The target is adenylyl-sulfate kinase from Negativicutes, an enzyme of sulfate metabolism. The site is a mostly helical surface, with some strand and loop, where hydrophobic side chains lie among lysines and other polar residues.

Target sequence: MEKSTGRLYWITGLSGAGKTTIGTALYEKLRESKNNVVIIDGDKLREAYGDAFGYGDEDRRKGALCNAKIAHILTEQGIDVVCCTISMYDSVRAWNRANNEKYTEIYLKVDMETLMKRDKKGLYSSCAENLVGVTMKMEEPKTPDVLVHNNGQEHVEDIVERILSKAKEGDGKQ

The starting design is a 66-residue minibinder: QFTEEEKRPIVYGLLYMIEESAKNPEIKEQLKRLIKLVLNDAPLPEEYKEDYPEAYKEVEEYFDKQ

Modelled complex:
């Protein structure tokens, strides 16, 4: 019997880019046809690590790699994983692509004007220290499988369908 | 495929996911098995109990039955 891995859906974007909304909708859609699906909230998972990592750029990279490794051990078990993460590191995304047989990378890109309008926690208006994309450097995805300009013009269900369509194109590559 | 320093945050992450997976008993079973694999059959450290008491109990019960 052929061993089947799950698919990793890696959704990245700045704080306020809509990762949770899109990730939850994708997760719910996948659950309509498969029970073996999990969603990972990278912000919550980072909190779960406790004080294992600091909050600087290298510490965030280490945390992002731990997220990637958790996702990978799940996909090895045949579980589809929707991982939402603020972190943007070329090395981590490259690790994902190299180590997951089925990998779909989604970048939710939002301009600064839209982020300021969505800024419910005051993160962008306060110039918070260690904020990715504002006070800390980010390595923006250059070749995501799906690029979404999530400035409020595209419906969530249409974005999810684009992600699923792209993933379906990849299923024939073995 | 992970370092010793990574084991603690990975186990915390898996416990968190067990707490959040109430609707998926099959997923919870897989998560418990993965914790056992990550720990290389060592006992679940007591320090994790305070943060995830329900998940901790479920994992201990799983370990006892395996």
């Amino acid at each position: 019997m052929e061993k089947s891995t799950g698919r990793l859906y890696w959704i990245t974007g700045l704080s306020g880019a809509g990762k949770t909304t899109i990730g939850t909708a994708l997760y719910e859609k996948l659950r309509e046809s498969k029970n073996n699906v999990v969603i990972i909230d990278g912000d919550k998972l980072r909190e779960a690590y406790g004080d294992a990592f600091g909050y600087g750029d290298e510490d965030r990279r280490k945390g992002a790699l731990c997220n990637a490794k958790i996702a990978h051990i799940l996909t090895e078990q045949g579980i589809d994983v929707v991982c939402c993460t603020i972190s943007m590191y070329d090395s981590v995304r490259a690790w994902n692509r190299a180590n997951n047989e089925k990998y779909t990378e989604i970048y939710l890109k939002v301009d600064m004007e839209t982020l300021m309008k969505r800024d419910k926690k005051g993160l962008y208006s306060s110039c918070a220290e260690n904020l990715v994309g504002v006070t800390m450097k980010m390595e923006e995805p250059k070749t995501p499988d799906v690029l979404v300009h999530n400035n409020g013009q595209e419906h969530v269900e249409d974005i999810v369908e684009r992600i699923l369509s792209k993933a379906k194109e990849g299923d024939g590559k073995q | 495929q992970f370092t010793e320093e990574e084991k603690r945050p990975i186990v915390y992450g898996l416990l968190y996911m067990i707490e959040e997976s109430a609707k998926n008993p099959e997923i919870k079973e897989q998560l418990k098995r993965l914790i056992k694999l990550v720990l290389n059959d060592a006992p679940l450290p007591e320090e994790y109990k305070e943060d995830y008491p329900e998940a901790y109990k479920e994992v201990e019960e799983y370990f006892d039955k395996q």

All structures and outcomes here are computed predictions, untested by experiment. Each step mutates the best binder so far, the incumbent, and is compared with it.

## Step 1: Glu6

Does Glu6 to Gln raise, lower or preserve predicted binding? It lowers it. In the binder's first helix, Glu6 rests against the target's Cys66 and forms a salt bridge with Lys69. With Gln, the binder cannot be placed reliably. The two side chains are similar in size, so the lost charge is the likely cause.

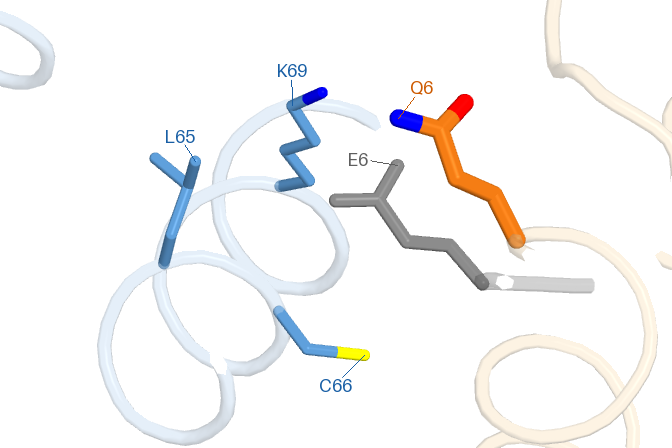
Glu6 (gray) to Gln (orange), with target residues Leu65, Cys66 and Lys69 in blue. Dashes in these pictures mark polar contacts in a single prediction; the discussion ignores those that don't recur across predictions.

## Step 2: Gln30

Should we expect Gln30 to Tyr to boost binding? No, expect a decline. Gln30, in the second helix, lies against the target's Ile79. The Tyr variant has no convincing bound arrangement, perhaps because a rigid ring fits poorly where a flexible chain sat.

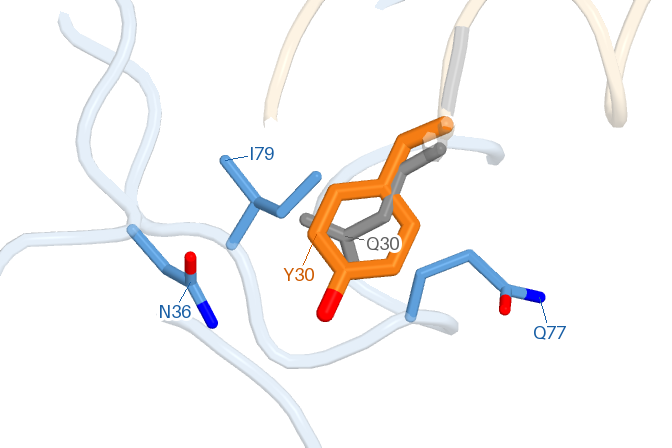
Gln30 to Tyr, with the target's Asn36, Gln77 and Ile79.

## Step 3: Tyr52

Is Tyr52 to Ile predicted to strengthen or weaken binding? Neither; it stays about the same. This loop tyrosine only grazes the target's Ala48, and Ile makes no lasting contact, so there seems little to lose. Ties leave the incumbent in place.

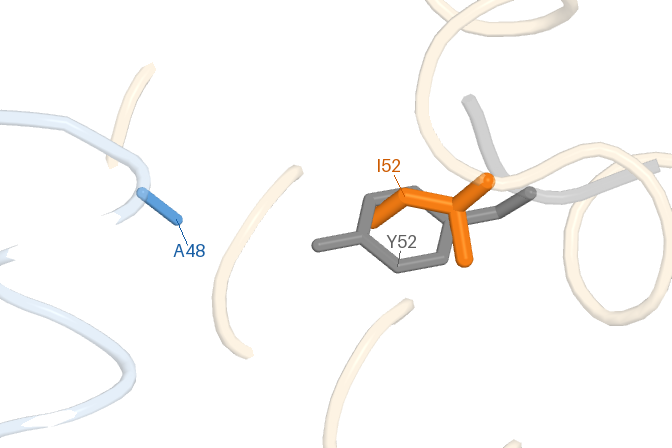
Tyr52 to Ile, with the target's Ala48.

## Step 4: Ile10

Does Ile10 to Phe raise, lower or preserve predicted binding? It preserves it. From the first helix, Ile10 meets the target's Ile70, and the larger Phe also reaches Cys66, Lys69 and Ile73. However, the binder's Glu6 stops packing against that lysine, which may cancel the gain.

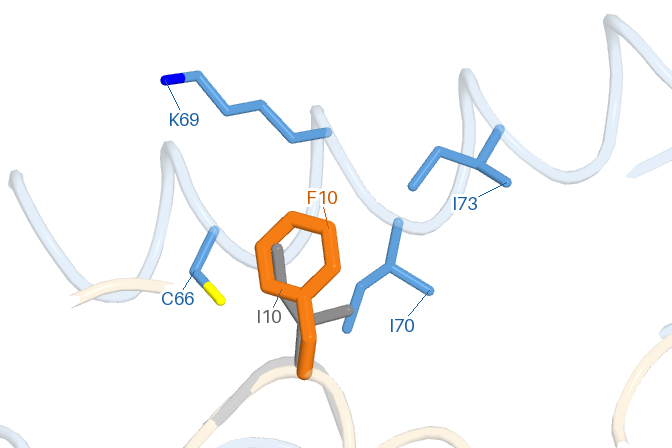
Ile10 to Phe, with the target's Cys66, Lys69, Ile70 and Ile73.

## Step 5: Gly13

Should we expect a boost from Gly13 to Trp? No, expect weaker binding. Gly13 sits where the first helix skims the target's Leu45, Ala48, Tyr49 and Ile70. With Trp, no dependable complex emerges, suggesting too little room for the largest side chain.

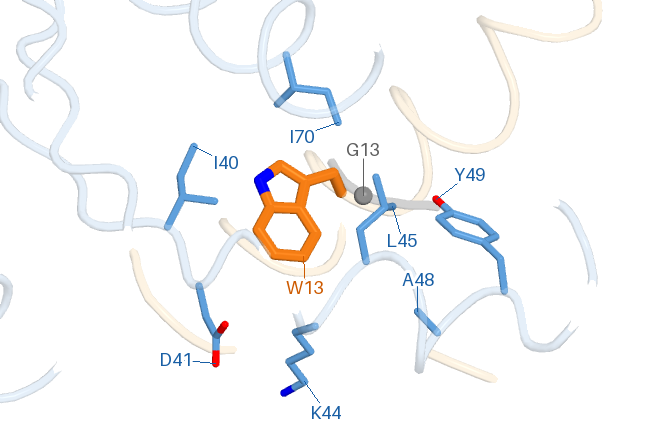
Gly13 to Trp, with target residues including Leu45, Ala48, Tyr49 and Ile70.

## Step 6: Lys23

Is Lys23 to Asp predicted to strengthen or weaken binding? It is predicted to strengthen it, and Asp23 joins the incumbent. Neither residue keeps contact with the target, so contacts do not explain the gain. Asp might help shape this loop between the first two helices.

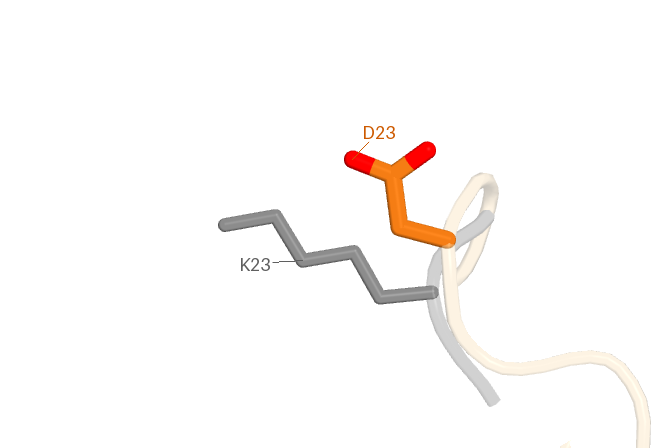
Lys23 to Asp, with no target residue close enough to draw.

## Step 7: Ile10

Does Ile10 to Tyr raise, lower or preserve modelled binding? It preserves it. Like Phe, Tyr extends beyond the target's Ile70 to Cys66, Lys69 and Ile73. Meanwhile, the binder's Phe2 and Glu6 lose their packing against target Lys69, and its Leu14 leaves target Ile73. A ring here seems to trade old contacts for new ones.

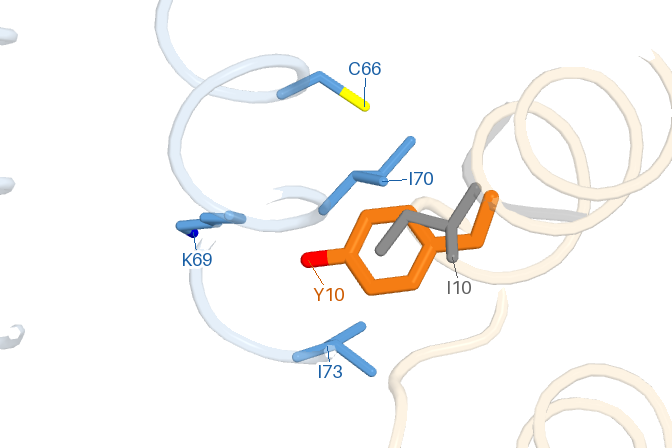
Ile10 to Tyr, with the target's Cys66, Lys69, Ile70 and Ile73.

## Step 8: Gln1

Is Gln1 to Asn likely to boost binding? No, expect no real change. At the binder's N-terminus, Gln1 brushes the target's Ile73 and Glu76. Asn instead makes a backbone hydrogen bond to target Lys69, which may be worth little at a chain end.

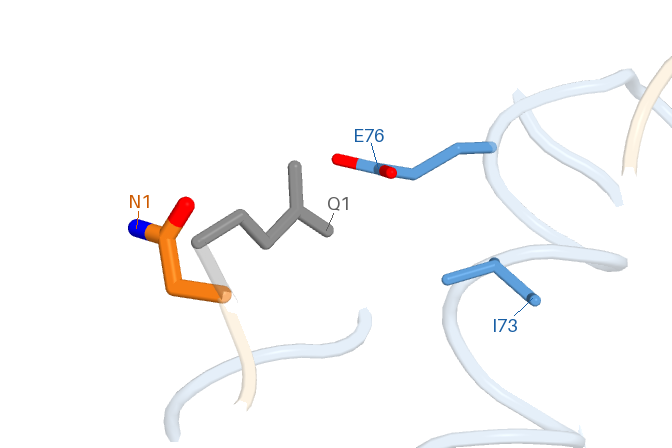
Gln1 to Asn, with the target's Ile73 and Glu76.

## Step 9: Asn24

Does Asn24 to Ala strengthen or weaken predicted binding? It weakens it. This loop asparagine lightly touches the target's Arg31, Asn35 and Val37, while Ala holds no steady contact. The polar amide may matter more than those faint contacts suggest, possibly by supporting the loop's shape.

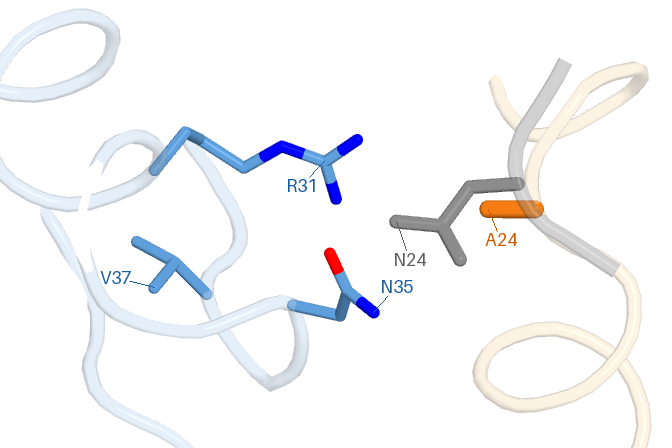
Asn24 to Ala, with the target's Arg31, Asn35 and Val37.

## Step 10: Glu6, Arg8 and Ile10

Together, do Glu6 to Trp, Arg8 to Tyr and Ile10 to Leu raise, lower or preserve predicted binding? They lower it sharply. Trp spreads across the target's Phe53, Lys62, Leu65, Cys66 and Lys69 but gives up the salt bridge. Leu touches target Lys69 as well as Ile70, and position 8 stays off the interface.

Other first-helix contacts shift too: the binder's Glu5 gains a salt bridge to target Lys62, while its Pro9 loses target Tyr49 and Ala52. Removing the charge at position 6 is a plausible cause, given step 1, but no single mutation can be blamed.

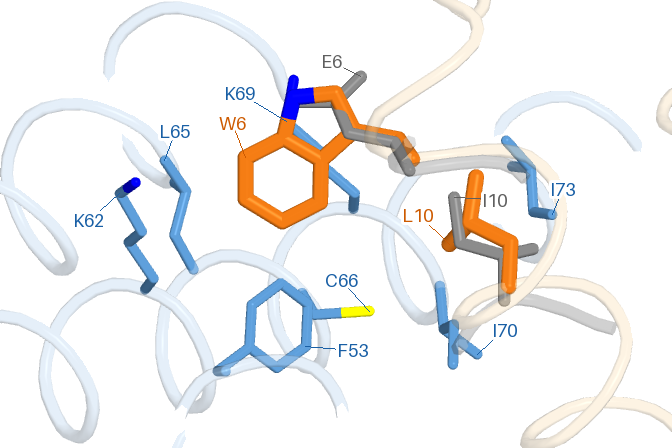
Glu6 to Trp and Ile10 to Leu, with target residues including Phe53, Cys66, Lys69 and Ile70.

## Step 11: Leu34

Should we expect Leu34 to Ala to boost binding? Yes, a boost is predicted, and Ala34 is kept. In the second helix, Leu presses against the target's Leu74 and Gln77, whereas Ala only grazes these and Ile73.

Elsewhere, the binder's Gln1 gains a backbone hydrogen bond to target Lys69, its Glu5 a salt bridge to target Lys62, and its Glu6 contact with target Cys66, though its Pro9 and Leu14 lose some packing. The smaller side chain may let the whole binder settle more comfortably.

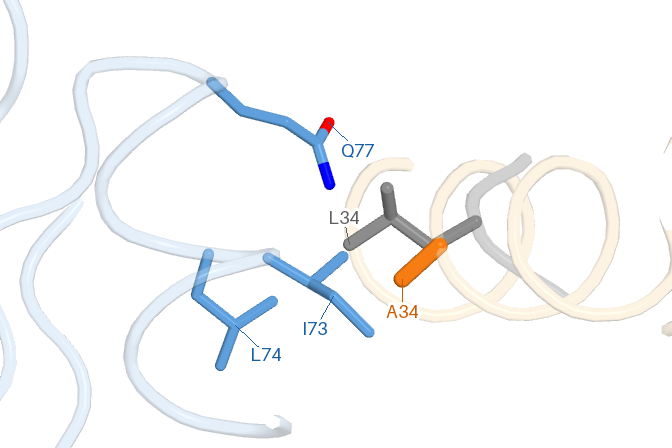
Leu34 to Ala, with the target's Ile73, Leu74 and Gln77.

## Step 12: Tyr16

Is Tyr16 to Phe predicted to strengthen or weaken binding? Neither; it stays about level. This first-helix ring lies against the target's Lys44, Leu45 and Ala48, and Phe retains Lys44 and Ala48. The hydroxyl appears dispensable.

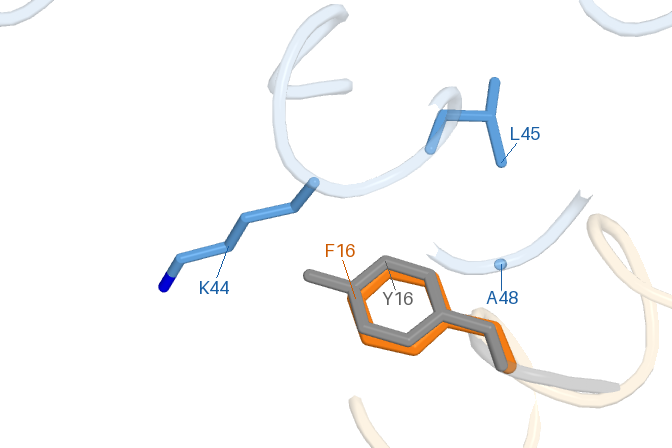
Tyr16 to Phe, with the target's Lys44, Leu45 and Ala48.

## Step 13: Pro9

Does Pro9 to Val raise, lower or preserve computed binding? It lowers it greatly. In the first helix, Pro9 nestles against the target's Tyr49, Ala52 and Phe53. Val keeps the aromatic partners but exchanges Ala52 for Cys66, and the contacts gained in step 11 disappear. Proline's compact ring and constrained backbone may position this whole end of the binder.

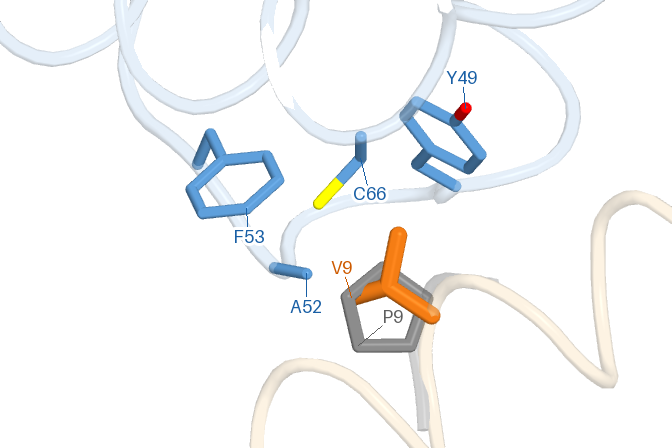
Pro9 to Val, with the target's Tyr49, Ala52, Phe53 and Cys66.

## Step 14: Gln1

Should we expect tighter binding from Gln1 to Trp? No, expect a decline. Trp retains the terminal backbone hydrogen bond to the target's Lys69 and adds packing against His72 and Trp95. These contacts do not account for the loss.

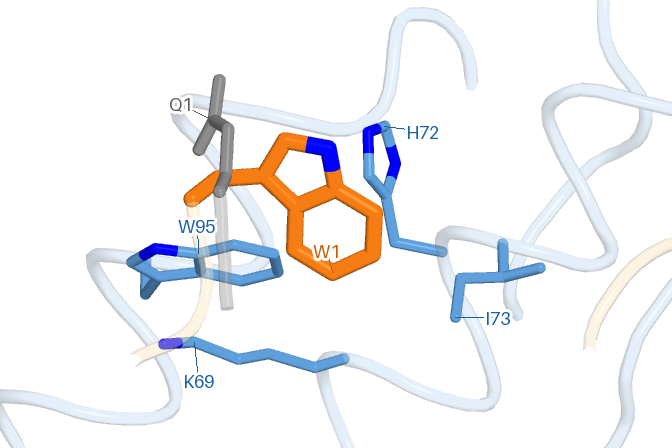
Gln1 to Trp, with the target's Lys69, His72, Ile73 and Trp95.

## Step 15: Gln1, Gln30 and Arg33

Are Gln1 to Tyr, Gln30 to Thr and Arg33 to Gln together predicted to strengthen or weaken binding? They are predicted to weaken it. Tyr loses the backbone hydrogen bond to target Lys69. In the second helix, positions 30 and 33 both stop hydrogen bonding to the target's Gln77, although Thr rests against it and Ile79.

The binder's Leu14 and Asn24 pick up contacts with target Ile70 and Asn35, respectively. The lost bonds may outweigh these, but the mutations' effects cannot be separated.

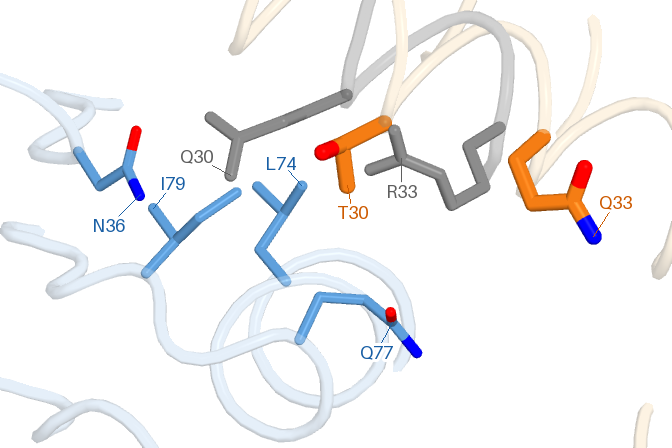
Gln30 to Thr and Arg33 to Gln, with the target's Asn36, Leu74, Gln77 and Ile79.

## Step 16: Gly13

Does Gly13 to His raise, lower or preserve predicted binding? It preserves it. Where Gly hardly touches, His packs against the target's Leu45 and Ile70 and hydrogen bonds to Tyr49 and Asn67. The binder's Tyr16 loses target Ala48, perhaps offsetting this. There seems to be room for a ring smaller than Trp's.

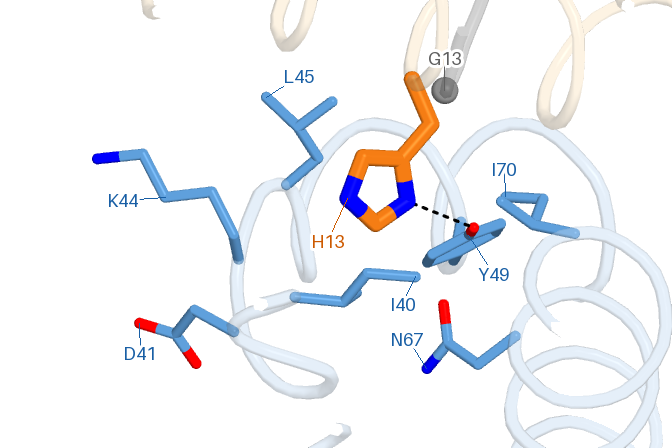
Gly13 to His, with target residues including Leu45, Tyr49, Asn67 and Ile70.

## Step 17: Gln30

Should we expect Gln30 to Lys to boost binding? Yes, a boost is expected, and Lys30 enters the incumbent. It keeps the backbone hydrogen bond to the target's Gln77 and the contact with Ile79. It also packs against Gln77 and adds hydrogen bonds to that residue's backbone and to target Asn36. A long, flexible chain tipped with a hydrogen bond donor seems to suit this polar edge better than Tyr does.

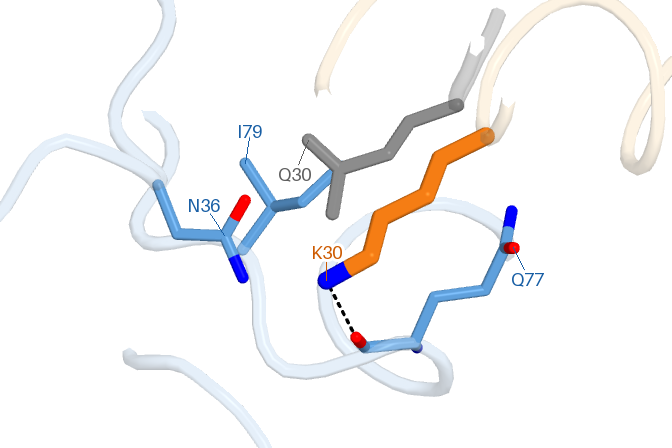
Gln30 to Lys, with the target's Asn36, Gln77 and Ile79.

## Step 18: Ile27, Asp51 and Asp64

Do Ile27 to Val, Asp51 to Lys and Asp64 to Lys jointly strengthen or weaken predicted binding? They strengthen it, and all are carried forward. In the second helix, Val keeps the target's Val38 but releases Asn36 and Ile79, while the binder's Glu26 and Lys30 now pack against that asparagine.

In the third helix, Lys51 reaches the target where Asp did not, hydrogen bonding to the backbone of Glu47 and Ala48 and leaning on Ala48. Position 64, in the fourth helix, makes no steady contact either way. The credit belongs to the combination.

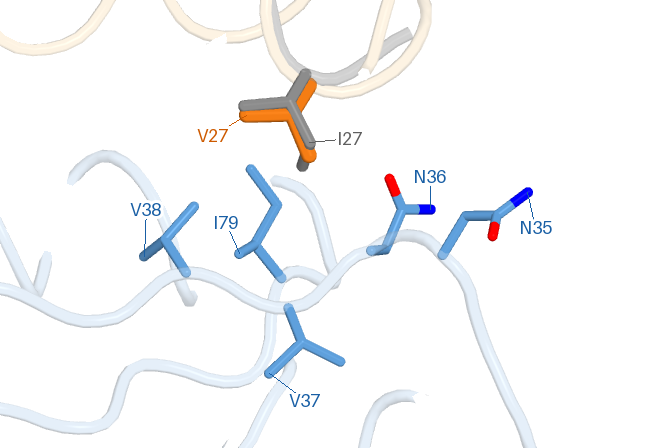
Ile27 to Val, with target residues including Asn36, Val38 and Ile79.

## Step 19: Lys51

Does Lys51 to Gln raise, lower or preserve predicted binding? It preserves it, so Lys stays. Gln drops the hydrogen bonds to the target's backbone and merely brushes Ala48. Those bonds are therefore probably not essential to the previous gain, though removing Asp's negative charge could still matter.

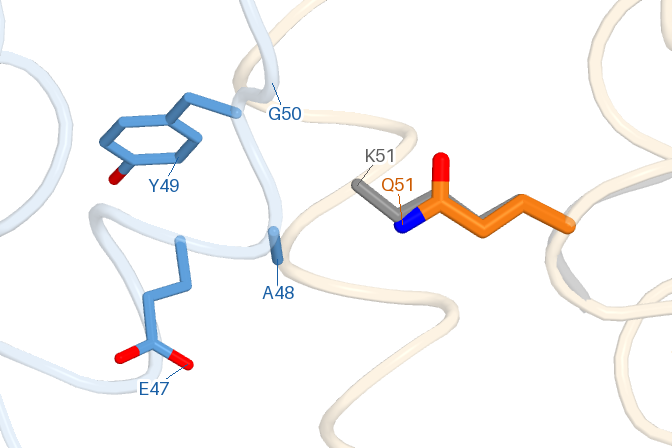
Lys51 to Gln, with the target's Glu47, Ala48, Tyr49 and Gly50.

## What this target wants

The best design carries Lys23 to Asp, Ile27 to Val, Gln30 to Lys, Leu34 to Ala, Asp51 to Lys and Asp64 to Lys. Its predicted binding is far better than the start's, and its interface is modelled with confidence.

Final sequence: QFTEEEKRPIVYGLLYMIEESADNPEVKEKLKRAIKLVLNDAPLPEEYKEKYPEAYKEVEEYFKKQ

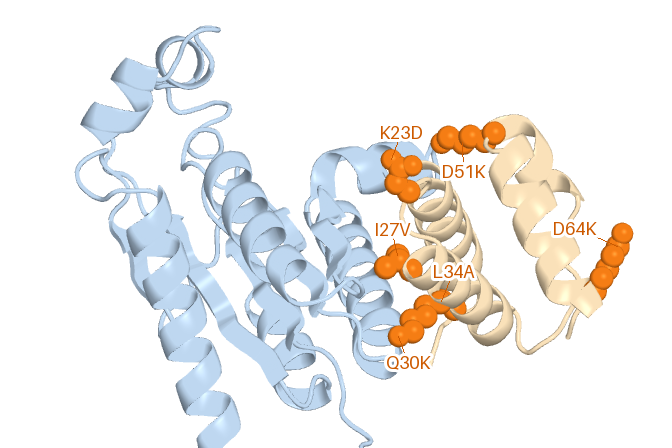
The final complex, with the target pale blue, the binder pale orange and the changed side chains as orange spheres.

On the binder's first helix, the predictions favor acidic Glu5 and Glu6 facing the target's Lys62 and Lys69, and Pro9 against its Tyr49 and Phe53. Hydrophobic packing comes from the binder's Ile10, an aromatic ring at 16, and Met17, which is never varied and meets the target's Val38, Ile40 and Leu74.

Further along the binder, they favor Asp23 and Asn24 in the loop, a flexible Lys30 bonding to target Asn36 and Gln77, and a small residue at 34. Val27, Lys51 and Lys64 are supported only as a group.

They argue against neutralizing Glu6, swapping Pro9 for Val, trimming Asn24, or placing Trp at 1 or 13 or Tyr at 30. Larger rings at 10 and His at 13 are tolerated, but their extra reach brings no predicted gain.